# Fitting a helical minibinder to an Absicoccus phage protein

How can a small protein cover an oily surface while satisfying the charges around it? That is the problem at this site on a phage protein from Absicoccus, where helices present leucine, isoleucine and methionine beside acidic and basic side chains. Nonpolar groups benefit from close burial, whereas polar groups need new partners when they give up water.

The target sequence is: MNTMQLEINGKEYTFKASIAFMRDLNKKVKEKANDRDVDVGMIYSLAGVIDRDIEALIDVLYAMNINFTPRIKKETLESYIEDCEDIDGLFDEVTDFLSKANVSKAKMKQLMDAIKKNQKGTK

The starting design, a 91-residue minibinder, is: SFLDVFTEEEREIIEAAKDVFVEQVKARLEAGASEEDVRKLARTWRGILIFMFQIMREESALPEDVMEGLDRVGEVFLKAGLKTYREFQRR

In silico complex, binder last:
């Protein structure tokens, strides 16, 4: 299982696209839609990272650090991102990391399959 | 035309995704969503498709012509979403 590291304020923090990460992001999507939108919060957050959404980047990184020591404070992460010298590089690094992660691949495959199947069941 | 930059499988996914997007727009409008919520959903689907195609192609950066194609796809989704929004407003 691959991890990603960032040095923030002289400390090294560990990040992983874990099940806890997926579960945390899915909590953010409260029941706004029907059953087929359940558990898609991770996908929506990843789409936000692609779109250079700063809030999505914060949410993704914060969730990826769940269950790792040291645990980053959200305020520390926000400040790091605000002051980041190469913010586009950070977005690219996170996107590249997540595109190779097993949970991301599995969820995208599941979404592709659901899109194709559920379209034919619009009756 | 702009769809020529995609593989046949990718085009099938785009068409299927557009139908899902329209159904999501309808469901969210029933729940009180605004026009801005529809616009945001269209942007979200563009991001989903970018990420999905990166995974399918095993490429962290899609070719520029493919990215421009996905920008056009985002516009198509938005147009369909706004049409759905207007039809909902007339009910």
């Amino acid at each position: 299982m691959n991890t990603m590291q960032l040095e923030i304020n002289g400390k090294e923090y560990t990040f992983k696209a874990s099940i806890a990460f997926m579960r945390d992001l899915n909590k953010k999507v409260k029941e706004k839609a029907n059953d087929r939108d359940v558990d898609v919060g991770m996908i929506y957050s990843l789409a936000g990272v692609i779109d250079r959404d700063i809030e999505a980047l914060i949410d993704v990184l914060y969730a990826m650090n769940i269950n790792f020591t040291p645990r980053i404070k959200k305020e520390t992460l926000e400040s790091y991102i605000e002051d980041c010298e190469d913010i586009d590089g950070l977005f690219d690094e996170v996107t590249d990391f997540l595109s190779k992660a097993n949970v991301s691949k599995a969820k995208m495959k599941q979404l592709m399959d659901a899109i194709k199947k559920n379209q034919k069941g619009t009756k | 035309s702009f769809l020529d930059v995609f593989t046949e499988e990718e085009r099938e996914i785009i068409e299927a995704a557009k139908d899902v997007f329209v159904e999501q727009v309808k469901a969210r409008l029933e729940a009180g969503a605004s026009e801005e919520d529809v616009r945001k959903l269209a942007r979200t689907w563009r991001g989903i498709l970018i990420f999905m195609f990166q995974i399918m192609r095993e490429e962290s950066a899609l070719p520029e012509d493919v990215m421009e194609g996905l920008d056009r796809v985002g516009e198509v989704f938005l147009k369909a979403g706004l049409k759905t929004y207007r039809e909902f407003q007339r009910r």

Every structure and binding outcome here comes from computation, not measurement. The binder meets the target mainly through its first two helices. Each trial makes one or more replacements in the running best, which is initially the starting design.

## Trial 1: A16P+D19N+L41F+F51W

In binder helix 1, A16 rests against target I115 and Q119, and D19 grazes Q119. In helix 2, L41 brushes target Y44, while F51 sits in a pocket formed by target L46, I50, L98, S99, S104 and M108. Should the binder carry all four replacements, its predicted affinity falls sharply, so the starting design stays.

The variant cannot be placed reliably on the target. Proline may disrupt helix 1 and tryptophan may crowd the pocket, but their effects cannot be separated.

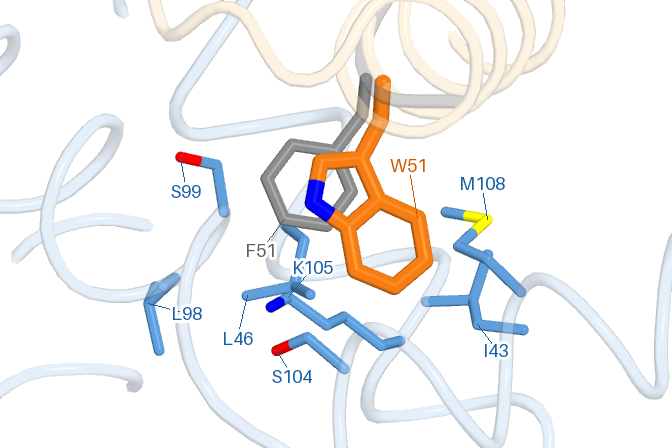
F51W is overlaid on the earlier design's pose near target L46, L98, S104 and M108, with the old side chain gray, the new one orange and target residues blue. Here and below, any dashes link polar atoms that lie close in one sampled model; the discussion ignores those that don't recur across predictions.

## Trial 2: R28Y+A31R+L70F+T84V

Binder R28, in helix 1, hydrogen-bonds to target Y44. Nearby A31 has no lasting target contact, nor do L70 and T84 in binder helix 3. Introducing these replacements increases predicted affinity, and all four enter the running best.

Binder Y28 now lies against target E31 and hydrogen-bonds to it, while binder R31 forms a salt bridge with the same glutamate. Engaging this acidic strand residue plausibly explains the gain, although the helix 3 replacements could contribute indirectly.

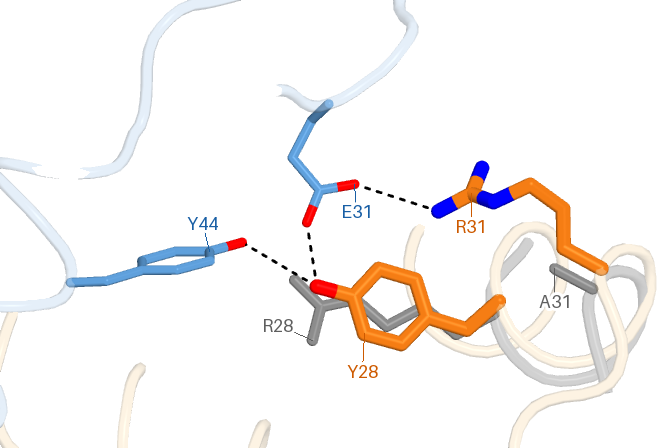
R28Y and A31R are shown with target E31 and Y44.

## Trial 3: A16L+T44V+I48M+F51M

Binder A16 meets target I115 and Q119. Along binder helix 2, T44 touches target Y44, I48 lies against target I43, Y44 and M108, and F51 occupies its pocket. Carrying these replacements, the binder is impaired in predicted binding relative to the running best, which stands.

Binder L16 exchanges target I115 for K116, and binder V44 adds target A47. Binder M48 trades target Y44 and M108 for L111, while M51 retains only target L46, I50 and M108. Binder M52 also loses target M108, and binder I55 loses target S99. The flexible methionines may fit the central surface less snugly, though neither is tested alone.

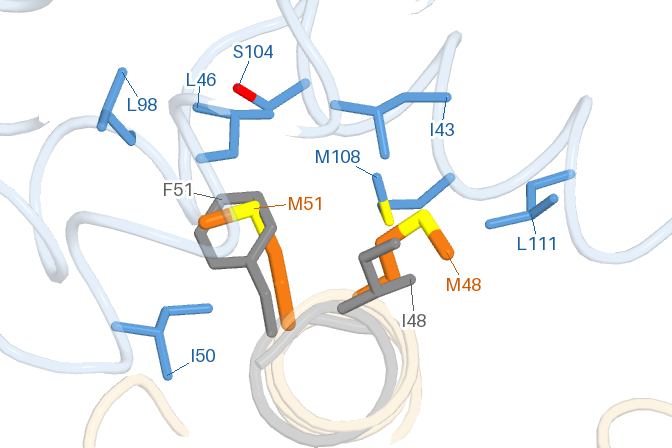
F51M and I48M appear among target I43, L46, I50, M108 and L111.

## Trial 4: Q24I+Y28I+I48M+I50A

Binder Q24 and Y28 hydrogen-bond to target Y44 and E31, respectively. Binder I48 touches target I43, Y44 and M108, and binder I50 meets the target's own I50. The binder bearing these replacements is predicted to engage the target far less tightly than the running best does, and is set aside.

Neither new isoleucine keeps a steady contact. Binder M48 again meets target I43 and L111, binder A50 scarcely reaches target I50, and a salt bridge between binder R43 and target D51 disappears. Lost polar bonds and thinner packing probably add up.

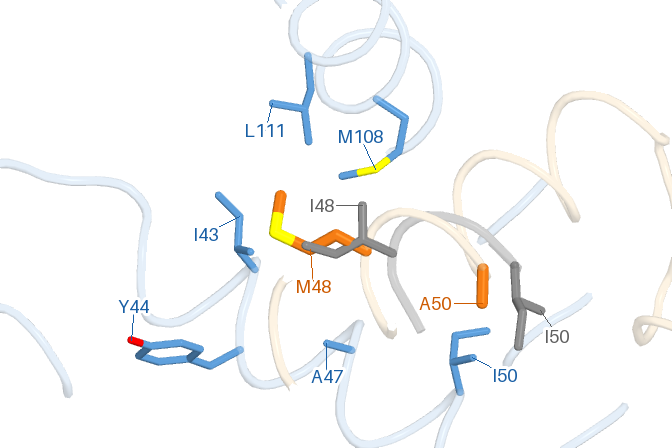
I48M and I50A are drawn with target I43, Y44, I50, M108 and L111.

## Trial 5: E15D+Y28A+I50L+F51W

In binder helix 1, E15 grazes target Q119 and Y28 bonds to target E31. In helix 2, I50 touches target I50 and F51 fills the pocket. This variant's predicted engagement fades greatly, and the running best is retained.

Binder D15, L50 and W51 keep their predecessors' partners, but A28 loses target E31. Removing the tyrosine is therefore a plausible cause. Tryptophan could also contribute, since a larger ring can touch the same residues while fitting them less well.

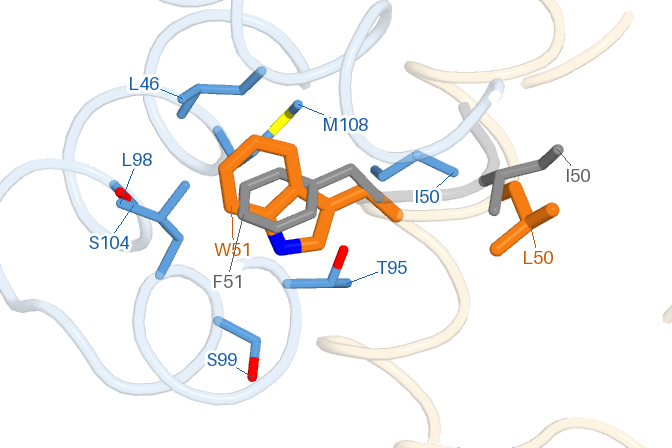
F51W and I50L are shown beside target L46, I50, L98, S99 and M108.

## Trial 6: A17S

Binder A17, in helix 1, rests its methyl group against target I115. If A17S goes ahead, the running best is expected to be much the better binder, so alanine stays.

No dependable bound arrangement emerges. Serine adds only a hydroxyl, but burying it against isoleucine would cost hydration without supplying a side-chain partner. Serine's lower preference for helices may matter too.

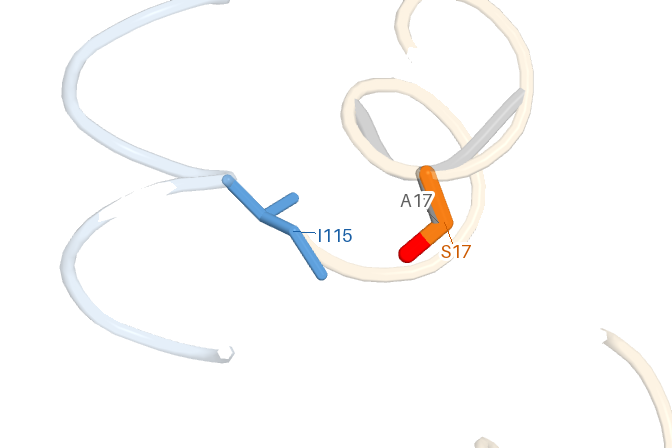
A17S is overlaid on the earlier design's pose next to target I115.

## Trial 7: M56R

Binder M56, in helix 2, lies against target M112. Should the binder carry M56R, its computed affinity drops steeply, and methionine is kept.

The variant's position on the target is uncertain. Although both side chains are long and flexible, arginine ends in a strongly hydrated charge, which probably suits this nonpolar patch poorly.

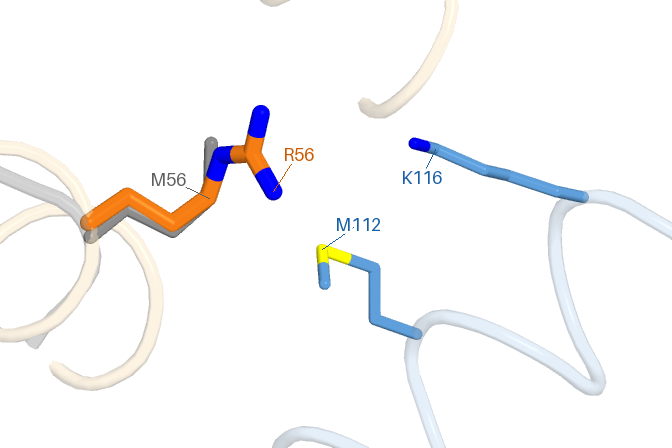
M56R is superimposed on the earlier design's pose near target M112 and K116.

## Trial 8: R46E

Binder R46, in helix 2, forms a salt bridge with target D51. Introducing R46E decreases predicted affinity, so the replacement is dropped.

The glutamate finds no lasting partner on the target. Reversing the charge removes the bridge and may add repulsion from the aspartate, suggesting that this edge of the site prefers a positive side chain.

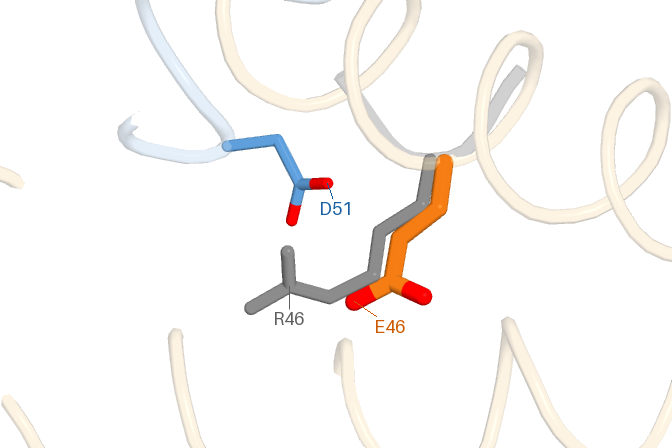
R46E is shown with target D51.

## Trial 9: I13Q+D19S+F51T+Q54L

In binder helix 1, I13 contacts target M112 and K116, and D19 skims target Q119. In helix 2, F51 occupies the pocket, while Q54 lightly touches target I50 and T95. Carrying these replacements, the binder is severely impaired in modelled binding, and the running best stands.

There is no trustworthy complex to inspect. Threonine would leave much of the pocket empty, and glutamine would put a polar group against target M112. Either could hurt, so the result says little about D19S or Q54L individually.

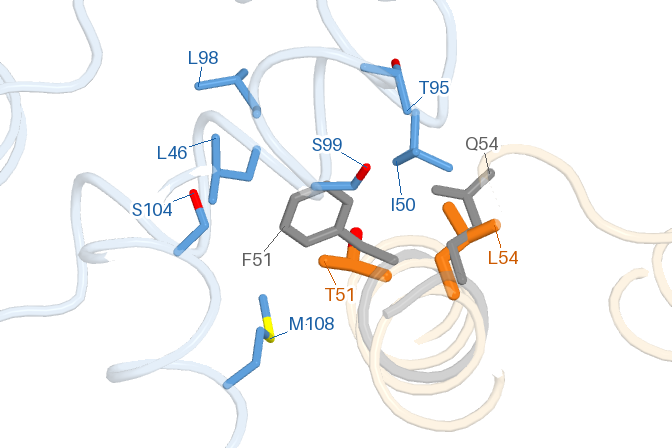
F51T and Q54L are overlaid on the earlier design's pose among target L46, I50, T95, L98 and M108.

## Trial 10: R31D

Binder R31, in helix 1, pairs with target E31. The binder bearing R31D is predicted to engage the target less tightly than the running best does, so arginine remains.

Binder D31 instead contacts target R36 and forms a salt bridge with it. Salt bridges are not necessarily interchangeable: the new pair may have poorer geometry, or the aspartate may be repelled by target E31.

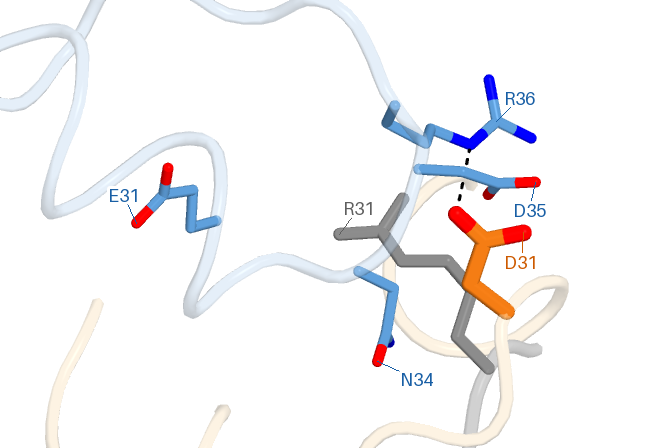
R31D appears with target E31, N34, D35 and R36.

## Trial 11: E15T

Binder E15, in helix 1, makes only glancing contact with target Q119. The E15T variant's predicted engagement remains about steady, and the running best keeps glutamate.

Threonine grazes the same glutamine, consistent with a peripheral position that contributes little. Elsewhere, binder I55 gains contact with target S104, without an evident benefit.

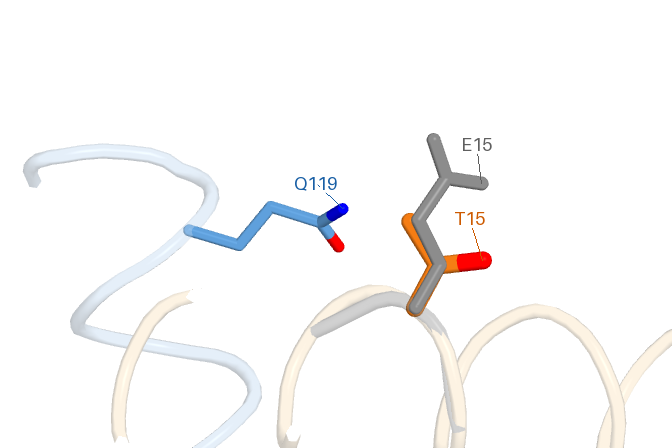
E15T is drawn beside target Q119.

## Trial 12: G47F

Binder G47, in helix 2, just brushes target A47 and I50. If G47F goes ahead, the running best is predicted to remain the better binder by a wide margin, and glycine is retained.

The variant has no convincing placement. Glycine probably lets the helices approach closely, leaving no room for a phenyl ring. Sparse contact does not always mean there is space to fill.

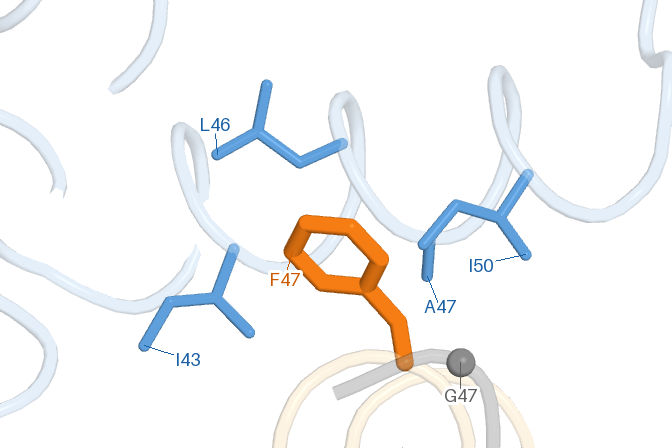
G47F is shown with target I43, L46, A47 and I50.

## Trial 13: Q54M

Binder Q54, in helix 2, only skims target I50 and T95. Should the binder carry Q54M, its predicted affinity rises, and this variant becomes the running best.

Methionine settles against both residues, and binder I55 gains target S104. That latter contact also appears with E15T without benefit, so the direct packing is the likelier explanation. Methionine has roughly glutamine's reach but can cover nonpolar atoms without burying an amide.

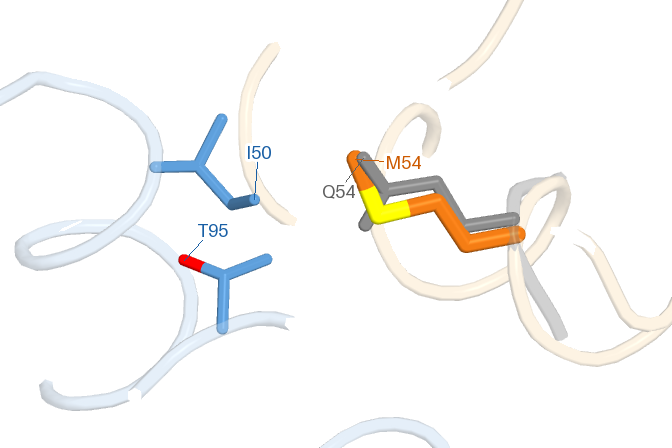
Q54M appears with target I50 and T95.

## Trial 14: E9G+E15A+R43T+S60F

In binder helix 1, E9 forms a salt bridge with target K116, while E15 now has no steady contact. Binder R43, in helix 2, pairs with target D51, and binder S60, in a loop, touches and hydrogen-bonds to target D96. Introducing these replacements greatly decreases computed affinity, and none is adopted.

The bound structure is too uncertain to assign contacts. The new side chains cannot reproduce those polar bonds, which probably matters, and glycine may also loosen helix 1.

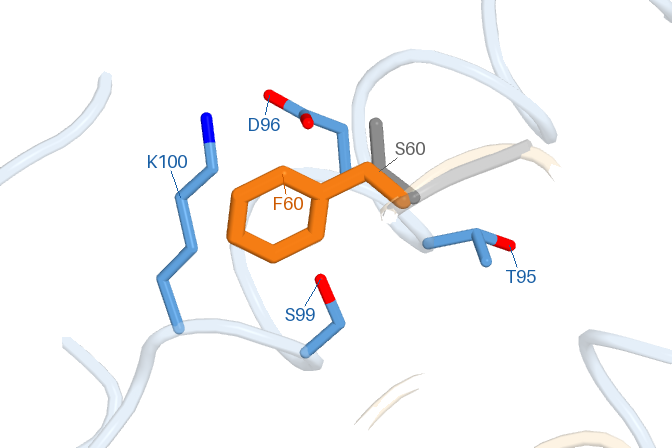
S60F is overlaid on the earlier design's pose near target T95, D96, S99 and K100.

## Trial 15: F51Y

Binder F51, in helix 2, is surrounded by target L46, I50, L98, S99, S104 and M108. Carrying F51Y, the binder is impaired in predicted binding relative to the running best, so phenylalanine stays.

Tyrosine keeps most of that packing and hydrogen-bonds to the backbone of target L98 and S99, but loses target S104. The new bonds may not repay the cost of dehydrating and accommodating the hydroxyl. A pocket matched to phenylalanine's shape and nonpolar character would also fit the combined trials containing tryptophan, methionine or threonine.

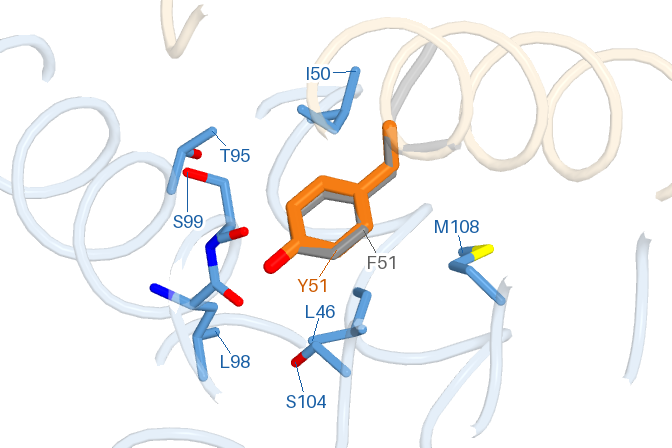
F51Y is drawn among target L46, I50, L98, S99, S104 and M108.

## Trial 16: E15L

Binder E15, in helix 1, has no persistent target partner. The binder bearing E15L is expected to engage the target about as tightly as the running best does, and the replacement is not carried forward.

Leucine makes no steady contact either. As with threonine, the side chain probably lies too far from the target for its chemistry to matter much.

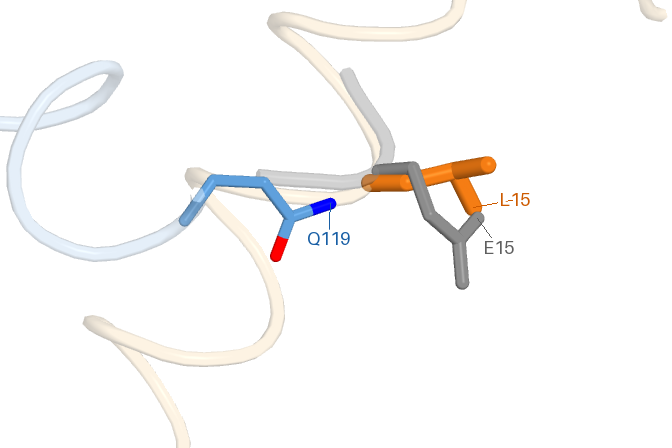
E15L is shown with target Q119.

## Trial 17: I50V

Binder I50, in helix 2, leans against target I50. The I50V variant's modelled engagement stays essentially level, leaving the running best unchanged.

Valine preserves the contact. It is one carbon smaller but still branched and nonpolar, which seems sufficient here. The earlier alanine and leucine variants carry other replacements, so their losses cannot be assigned to this position.

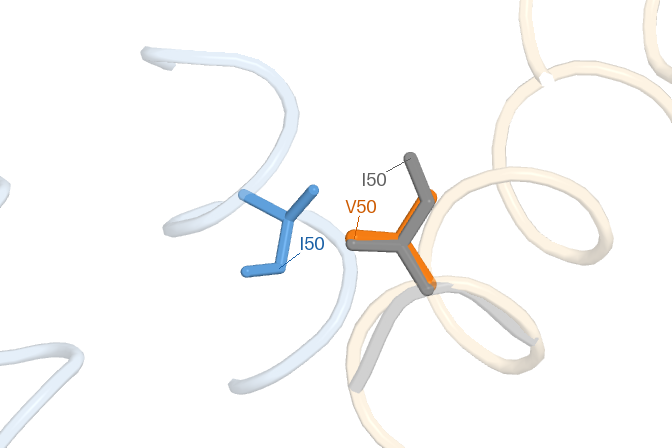
Binder I50V appears beside target I50.

## The resulting design

The best design overall comes from trial 13 and carries R28Y+A31R+Q54M+L70F+T84V. It is predicted to bind far better than the starting design, and its interface is modelled with confidence.

Its sequence is: SFLDVFTEEEREIIEAAKDVFVEQVKAYLERGASEEDVRKLARTWRGILIFMFMIMREESALPEDVMEGFDRVGEVFLKAGLKVYREFQRR

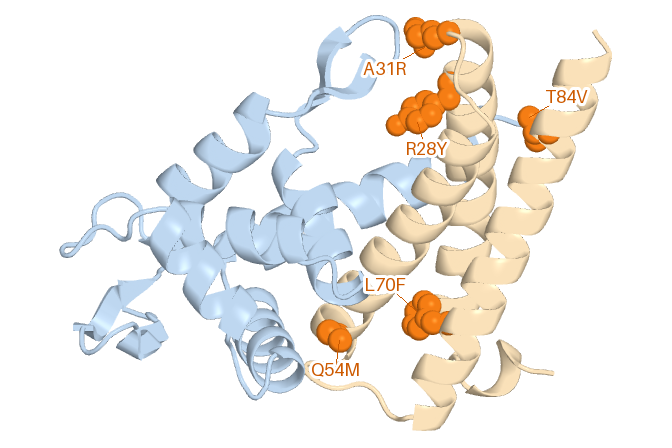
The whole final complex shows the target in pale blue and the binder in pale orange, with side chains that differ from the start as orange spheres.

## What this target wants from a binder

The predictions favor a closely fitted nonpolar face on binder helix 2: phenylalanine at 51, supported by I48, M52, I55 and M56, with methionine at 54 covering target I50 and T95. Binder position 47 appears to need very little bulk, while 50 accepts isoleucine or valine. On binder helix 1, I13, A16, A17 and V20 extend this face over the target helix bearing M112 and I115, joined by binder W45. Binder position 15 tolerates varied chemistry.

Around that center, the predictions favor complementary polar groups: binder R43 and R46 opposite target D51, binder E9 opposite target K116, and binder Q24, Y28 and S60 bonding to target Y44, E31 and D96, respectively. Of these, only R46 is tested alone. Arginine is preferred to aspartate at binder position 31, although its salt bridge is not among the final model's contacts.

The predictions argue against adding a hydroxyl at binder position 17 or 51, a positive charge at 56, a large ring at 47, or an acidic side chain at 31 or 46.